A strand histidine, neighbored by an arginine and a hydrophobic patch, marked the binding site on bovine nuclear factor of activated T-cells, cytoplasmic 1 (NFATC1).

Target sequence: PSLPALDWQLPSHSGPYELRIEVQPKSHHRAHYETEGSRGAVKASAGGHPSVQLHGYVESEPLTLQLFIGTADDRLLRPHAFYQVHRITGKTVSTASHEAVVCSTKVLEIPLLPENNMRATIDCAGILKLRNSDIELRKGETDIGRKNTRVRLVFRVHIPQPNGRTLSLQVASNPIECSQRSA

Starting antibody Fv: VH: QVQLQESGPGLVKPSETLSLTCTVSGGSISSYFWHWVRQAPGKGLEWLGIIYHAGDTEYNTPFTSRLTISVDTSKNQFSLKLSSVTAADTAVYYCARGGYRSDWYMYFDYWGQGTLVTVSS VL: EIVLTQSPDFQSVTPKEKVTITCRASQSIWSQIHWYQQKPDQSPKLLIKAASKSFSGIPSRFSGSGSGTDFTLTINSLEAEDAATYYCHQWYNLPWTFGQGTKLEIK

All structures, and every gain or loss in binding, were computed rather than measured. Numbering ran sequentially along each chain. Each design was compared with the parent sequence, the best up to that point.

Design 1 combined heavy-chain T57D/E58D with light-chain W91Y. Target R87 had formed a hydrogen bond with the T57 backbone and a salt bridge with E58, while W91 lay against target L113. Predicted binding after these substitutions was far weaker. No reliable complex emerged. The shorter aspartate at 58 may have reached R87 poorly, but no substitution was isolated.

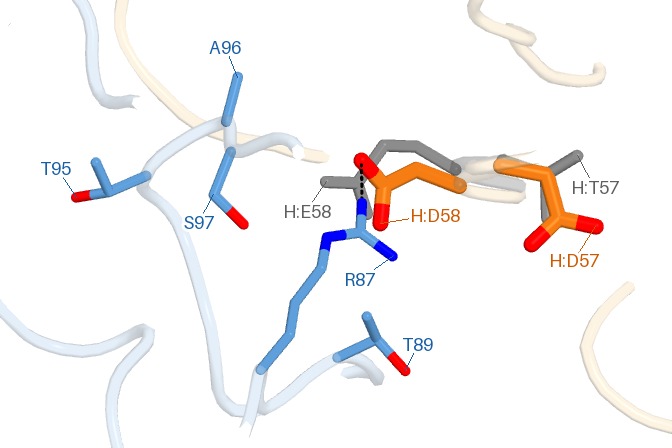
Heavy-chain T57D/E58D near target R87 and T95–S97, with old side chains gray, new ones orange and target residues blue. Dashes in these pictures mark polar contacts in a single prediction; the description keeps to bonds found in a majority of the models.

Design 2 carried heavy-chain Y105F and light-chain N93Y/L94Q. Y105 had contacted target P62 and L113 and hydrogen-bonded to E115 and the S60 backbone. N93 and L94 had touched target S94, with L94 adding a backbone-to-backbone hydrogen bond and a contact with A96. This antibody was predicted to be a far weaker binder than the parent sequence. Its placement was uncertain, leaving the cause unresolved.

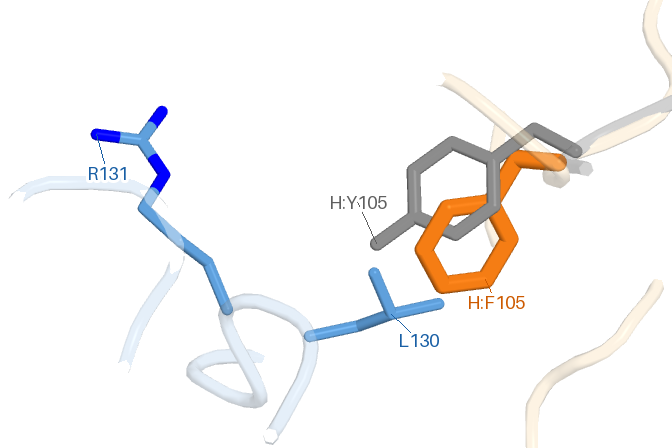
Heavy-chain Y105F near target L130 and R131, with the parent overlaid on the new pose.

Design 3 paired heavy-chain Y105Q with light-chain L94V, again replacing the tyrosine beside target E115 and the leucine against target S94 and A96. In the model, the pair seemed highly unfavorable to binding. No dependable pose resulted, possibly because β-branched valine fitted the leucine's place poorly, although the glutamine could also have contributed.

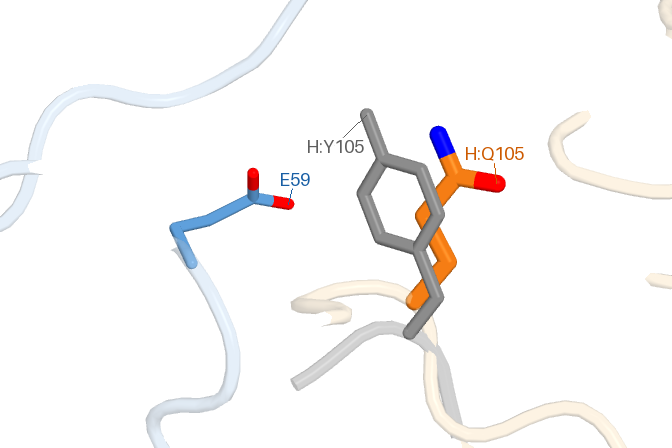
Heavy-chain Y105Q near target E59, with the parent overlaid on the new pose.

Design 4 introduced heavy-chain Y105H and light-chain W30Y/N93S. Y105 had bridged the target's S60 and E115 loops, W30 had covered target E115–N117, and N93 had met target S94. The computed verdict was improved binding, and all three were carried forward. H105 only grazed target E61, Y30 retained N116, and S93 brushed S94, while light-chain K53 lost its salt bridge to E115. These sparser contacts did not explain the gain.

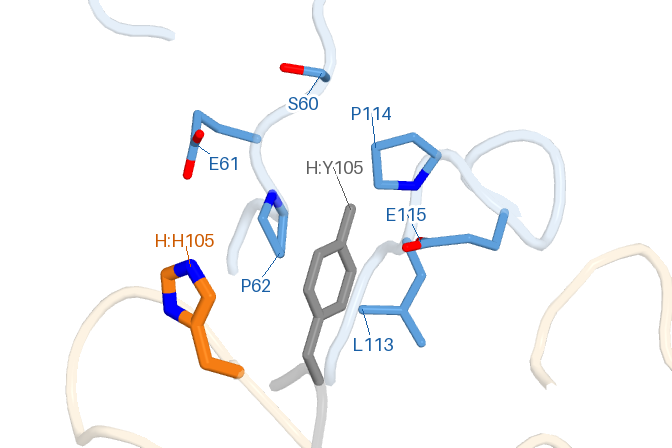
Heavy-chain Y105H with target S60–P62 and L113–E115.

Design 5, light-chain Y30Q/L94Y, replaced the ring against target N116 and the leucine against target S94 and A96. In this antibody, the pair sharply reduced predicted binding. The complex could not be modelled with confidence. Tyrosine may have been too bulky at 94, or an aromatic ring may have mattered at 30.

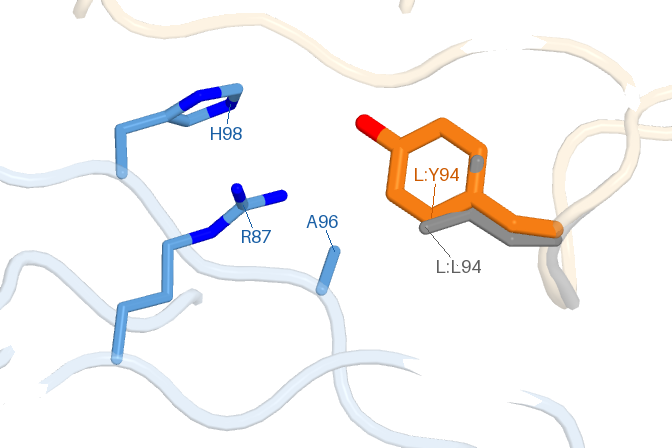
Light-chain L94Y near target R87, A96 and H98, with the parent overlaid on the new pose.

Design 6 joined heavy-chain A54K to light-chain L94K. A54 had made marginal contact with target E99, and L94 still adjoined target S94 and A96. The lysines pushed expected binding steeply downward. No convincing interface formed. A charge plausibly suited the leucine's nonpolar contact badly, though L94 had again changed alongside another residue.

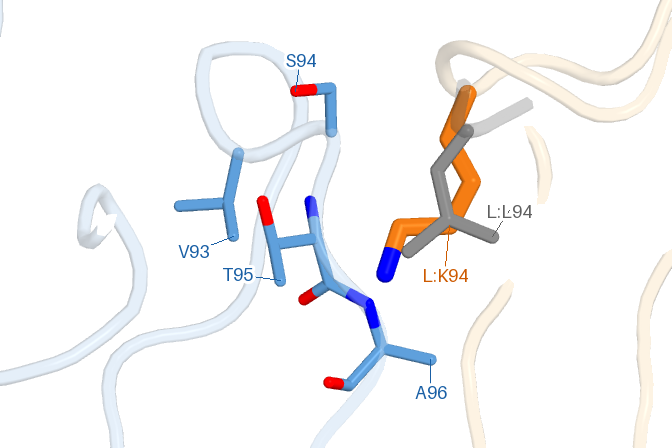
Light-chain L94K with target V93–A96.

Design 7 made one substitution, heavy-chain W104Y. The tryptophan had rested on target H98, E109, I110 and P111 and hydrogen-bonded to T64. Modelled binding afterward was much weaker. The antibody had no well-defined position, suggesting that tyrosine could not reproduce the indole's broad surface and hydrogen-bond geometry.

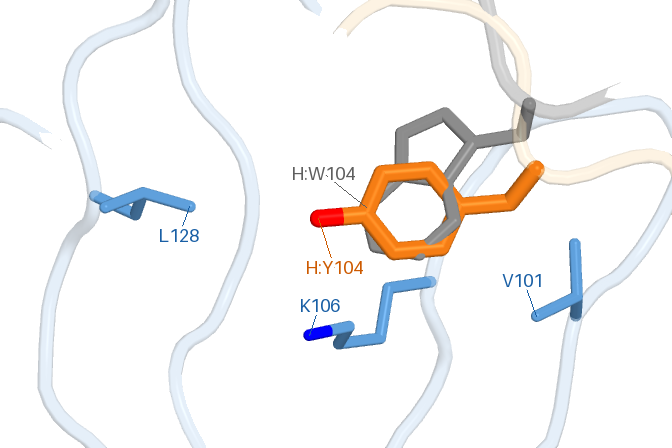
Heavy-chain W104Y near target V101, K106 and L128, with the parent overlaid on the new pose.

Design 8 combined heavy-chain Y52W/H105Y with light-chain Y30W. Y52 had leaned on target H98, H105 had skimmed target E61, and Y30 had contacted target N116. So modified, the antibody was expected to bind far more weakly than the parent sequence. No trustworthy pose was obtained. Because the starting interface had accommodated Y105 and W30, crowding by W52 was a reasonable but unproven explanation.

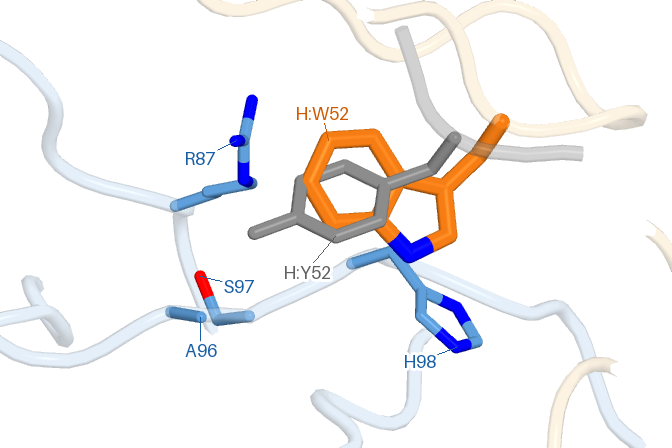
Heavy-chain Y52W with target R87 and A96–H98.

Design 9 carried heavy-chain W104F/H105Y and light-chain Y30W, repeating those reversions near target E61 and N116 while replacing the indole between target T64 and P111. The combination appeared strongly detrimental to predicted binding. The binding mode was again uncertain. As in design 7, a smaller ring at 104 probably contributed, and phenylalanine also lacked a side-chain hydrogen-bond donor.

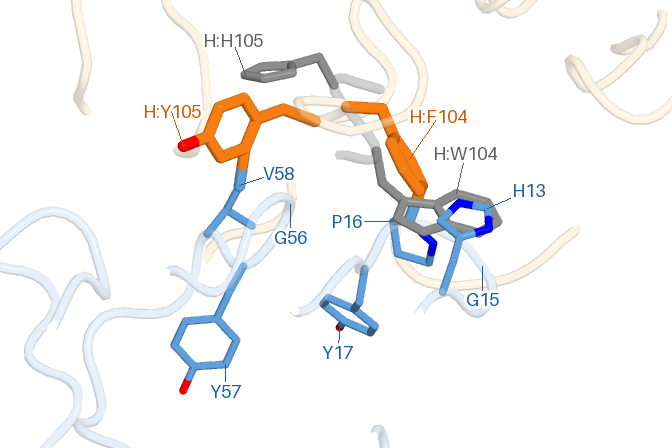
Heavy-chain W104F/H105Y near target G15–Y17 and G56–V58, with the parent overlaid on the new pose.

Design 10 paired heavy-chain A54S with light-chain W91Y. A54 had lightly touched target E99, and W91 had lain against target L113 and E115. The modelled verdict was improved binding, and both entered the parent sequence. S54 contacted target H98, while Y91 kept both neighbors and hydrogen-bonded to E115. Light-chain S31 and A50 lost contact with E115, as did heavy-chain T61 with target K91. The new contacts may have outweighed these losses, but neither substitution could be credited alone. The presence of W91Y here also suggested that design 1 had suffered from its heavy-chain changes.

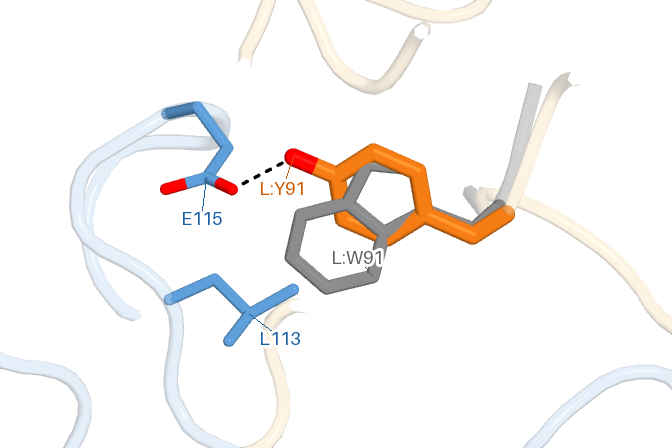
Light-chain W91Y with target L113 and E115.

Design 11, heavy-chain W104M, put a flexible side chain where the indole had spanned target T64, H98 and E109–P111. In this antibody, methionine greatly reduced computed binding. It retained only P111. Heavy-chain F33 and S54 also lost target H98, and new bonds from heavy-chain R101 to target T64 and E109 evidently did not compensate. Together with the tyrosine and phenylalanine variants, this implied that neither hydrophobicity nor aromaticity sufficed without the indole's size and shape.

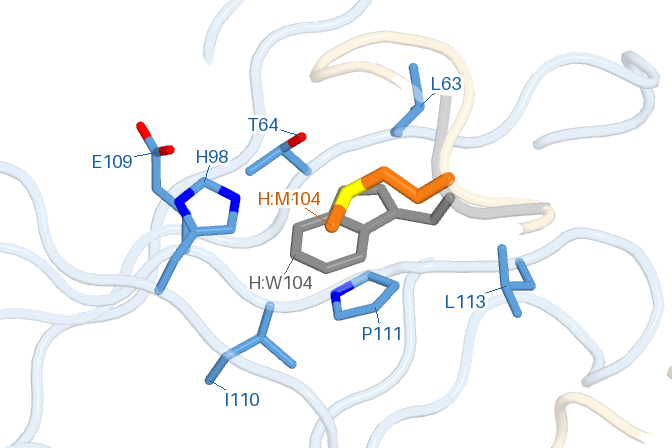
Heavy-chain W104M with target T64, H98 and E109–P111.

Design 12, heavy-chain E58S, replaced a glutamate that had formed a salt bridge with target R87 and a hydrogen bond with the S97 backbone. The substitution nudged predicted binding slightly upward and was kept. S58 hydrogen-bonded to R87, although heavy-chain D56 lost its own salt bridge there. Heavy-chain S54 gained a hydrogen bond to target H98, and heavy-chain Y52 and W104 reached target A96 and P62, respectively, while heavy-chain F33 and H53 left H98. The smaller residue perhaps let the loops settle somewhat better.

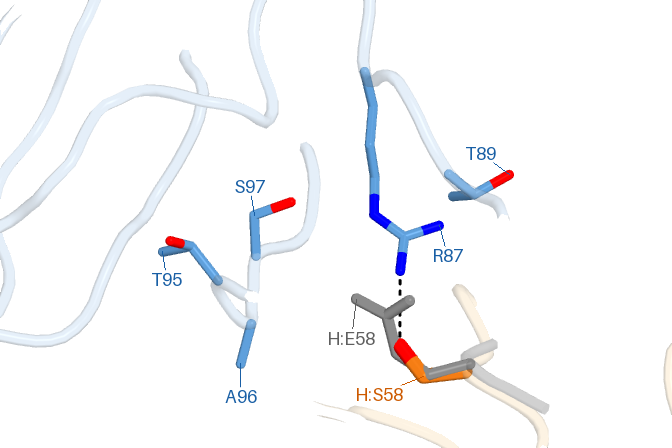
Heavy-chain E58S with target R87, T89 and T95–S97.

Design 13, heavy-chain T57Q, altered a residue that had engaged target R87 through its backbone. Binding after the change was predicted to be weaker. That hydrogen bond persisted, and heavy-chain H53 and W104 gained contacts with target H98 and L113, respectively, so the contacts did not account for the decline. Threonine may have supported the loop's conformation.

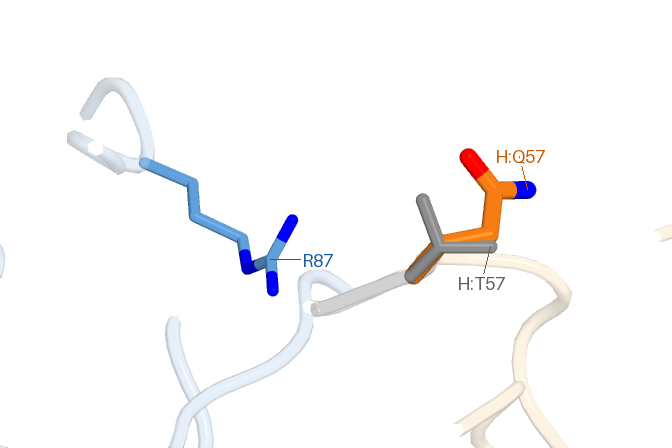
Heavy-chain T57Q with target R87.

Design 14 carried heavy-chain Y52A/D56F/D103W. Y52 had contacted target A96 and H98, D56 had met target R87 and H98 and hydrogen-bonded to the E99 backbone, and D103 had just reached target P62. The resulting antibody was computed to be a much weaker binder than the parent sequence. It could not be placed reliably. Losing the ring at 52 and the hydrogen bond at 56 may have contributed, as may the added bulk at 103.

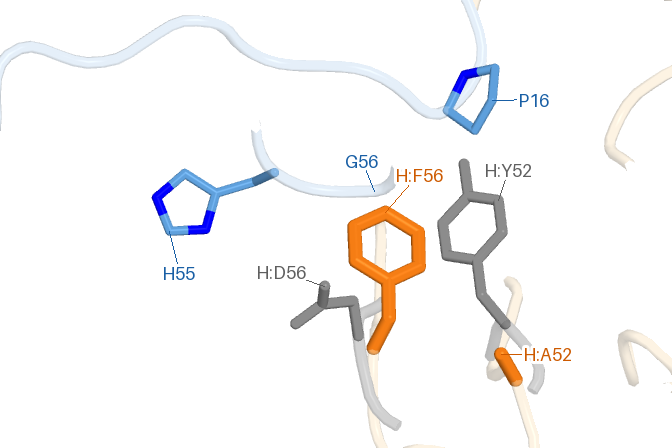
Heavy-chain Y52A/D56F near target P16, H55 and G56, with the parent overlaid on the new pose.

Design 12 was the best overall, with far better predicted binding than the start and a confidently modelled interface. It carried heavy-chain A54S/E58S/Y105H and light-chain W30Y/W91Y/N93S.

Final sequence: VH: QVQLQESGPGLVKPSETLSLTCTVSGGSISSYFWHWVRQAPGKGLEWLGIIYHSGDTSYNTPFTSRLTISVDTSKNQFSLKLSSVTAADTAVYYCARGGYRSDWHMYFDYWGQGTLVTVSS VL: EIVLTQSPDFQSVTPKEKVTITCRASQSIYSQIHWYQQKPDQSPKLLIKAASKSFSGIPSRFSGSGSGTDFTLTINSLEAEDAATYYCHQYYSLPWTFGQGTKLEIK

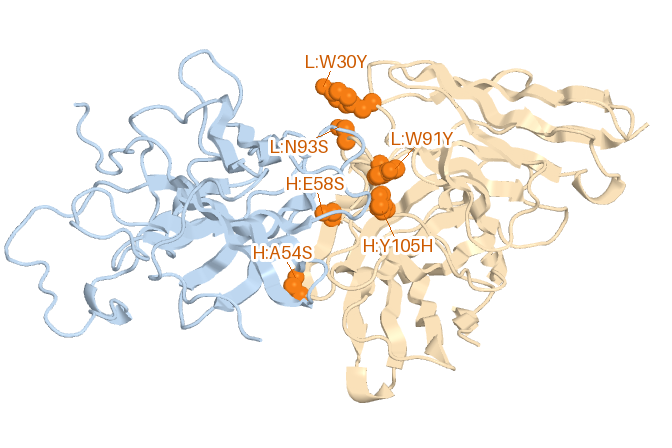
The final complex, with the target pale blue, the antibody pale orange and side chains that differ from the start as orange spheres.

The predictions most clearly favored tryptophan at heavy-chain 104, covering target H98 and E109–P111 while hydrogen-bonding to T64. Around target R87 and H98, they favored an aromatic heavy-chain Y52 with compact polar S54, D56, T57 and S58, and salt bridges to R87 were dispensable. Target E115 was served by hydrogen bonds from light-chain Y91 and, in the final model, heavy-chain H105, while light-chain Y30 and Q32 engaged target N116. Light-chain L94 supplied an aliphatic side chain and a backbone hydrogen bond at the target's S94–A96 loop. The predictions argued against smaller residues at heavy-chain 104 and glutamine at heavy-chain 57 and, less certainly because they changed only in combinations, against replacing light-chain L94 or heavy-chain Y52 and D56.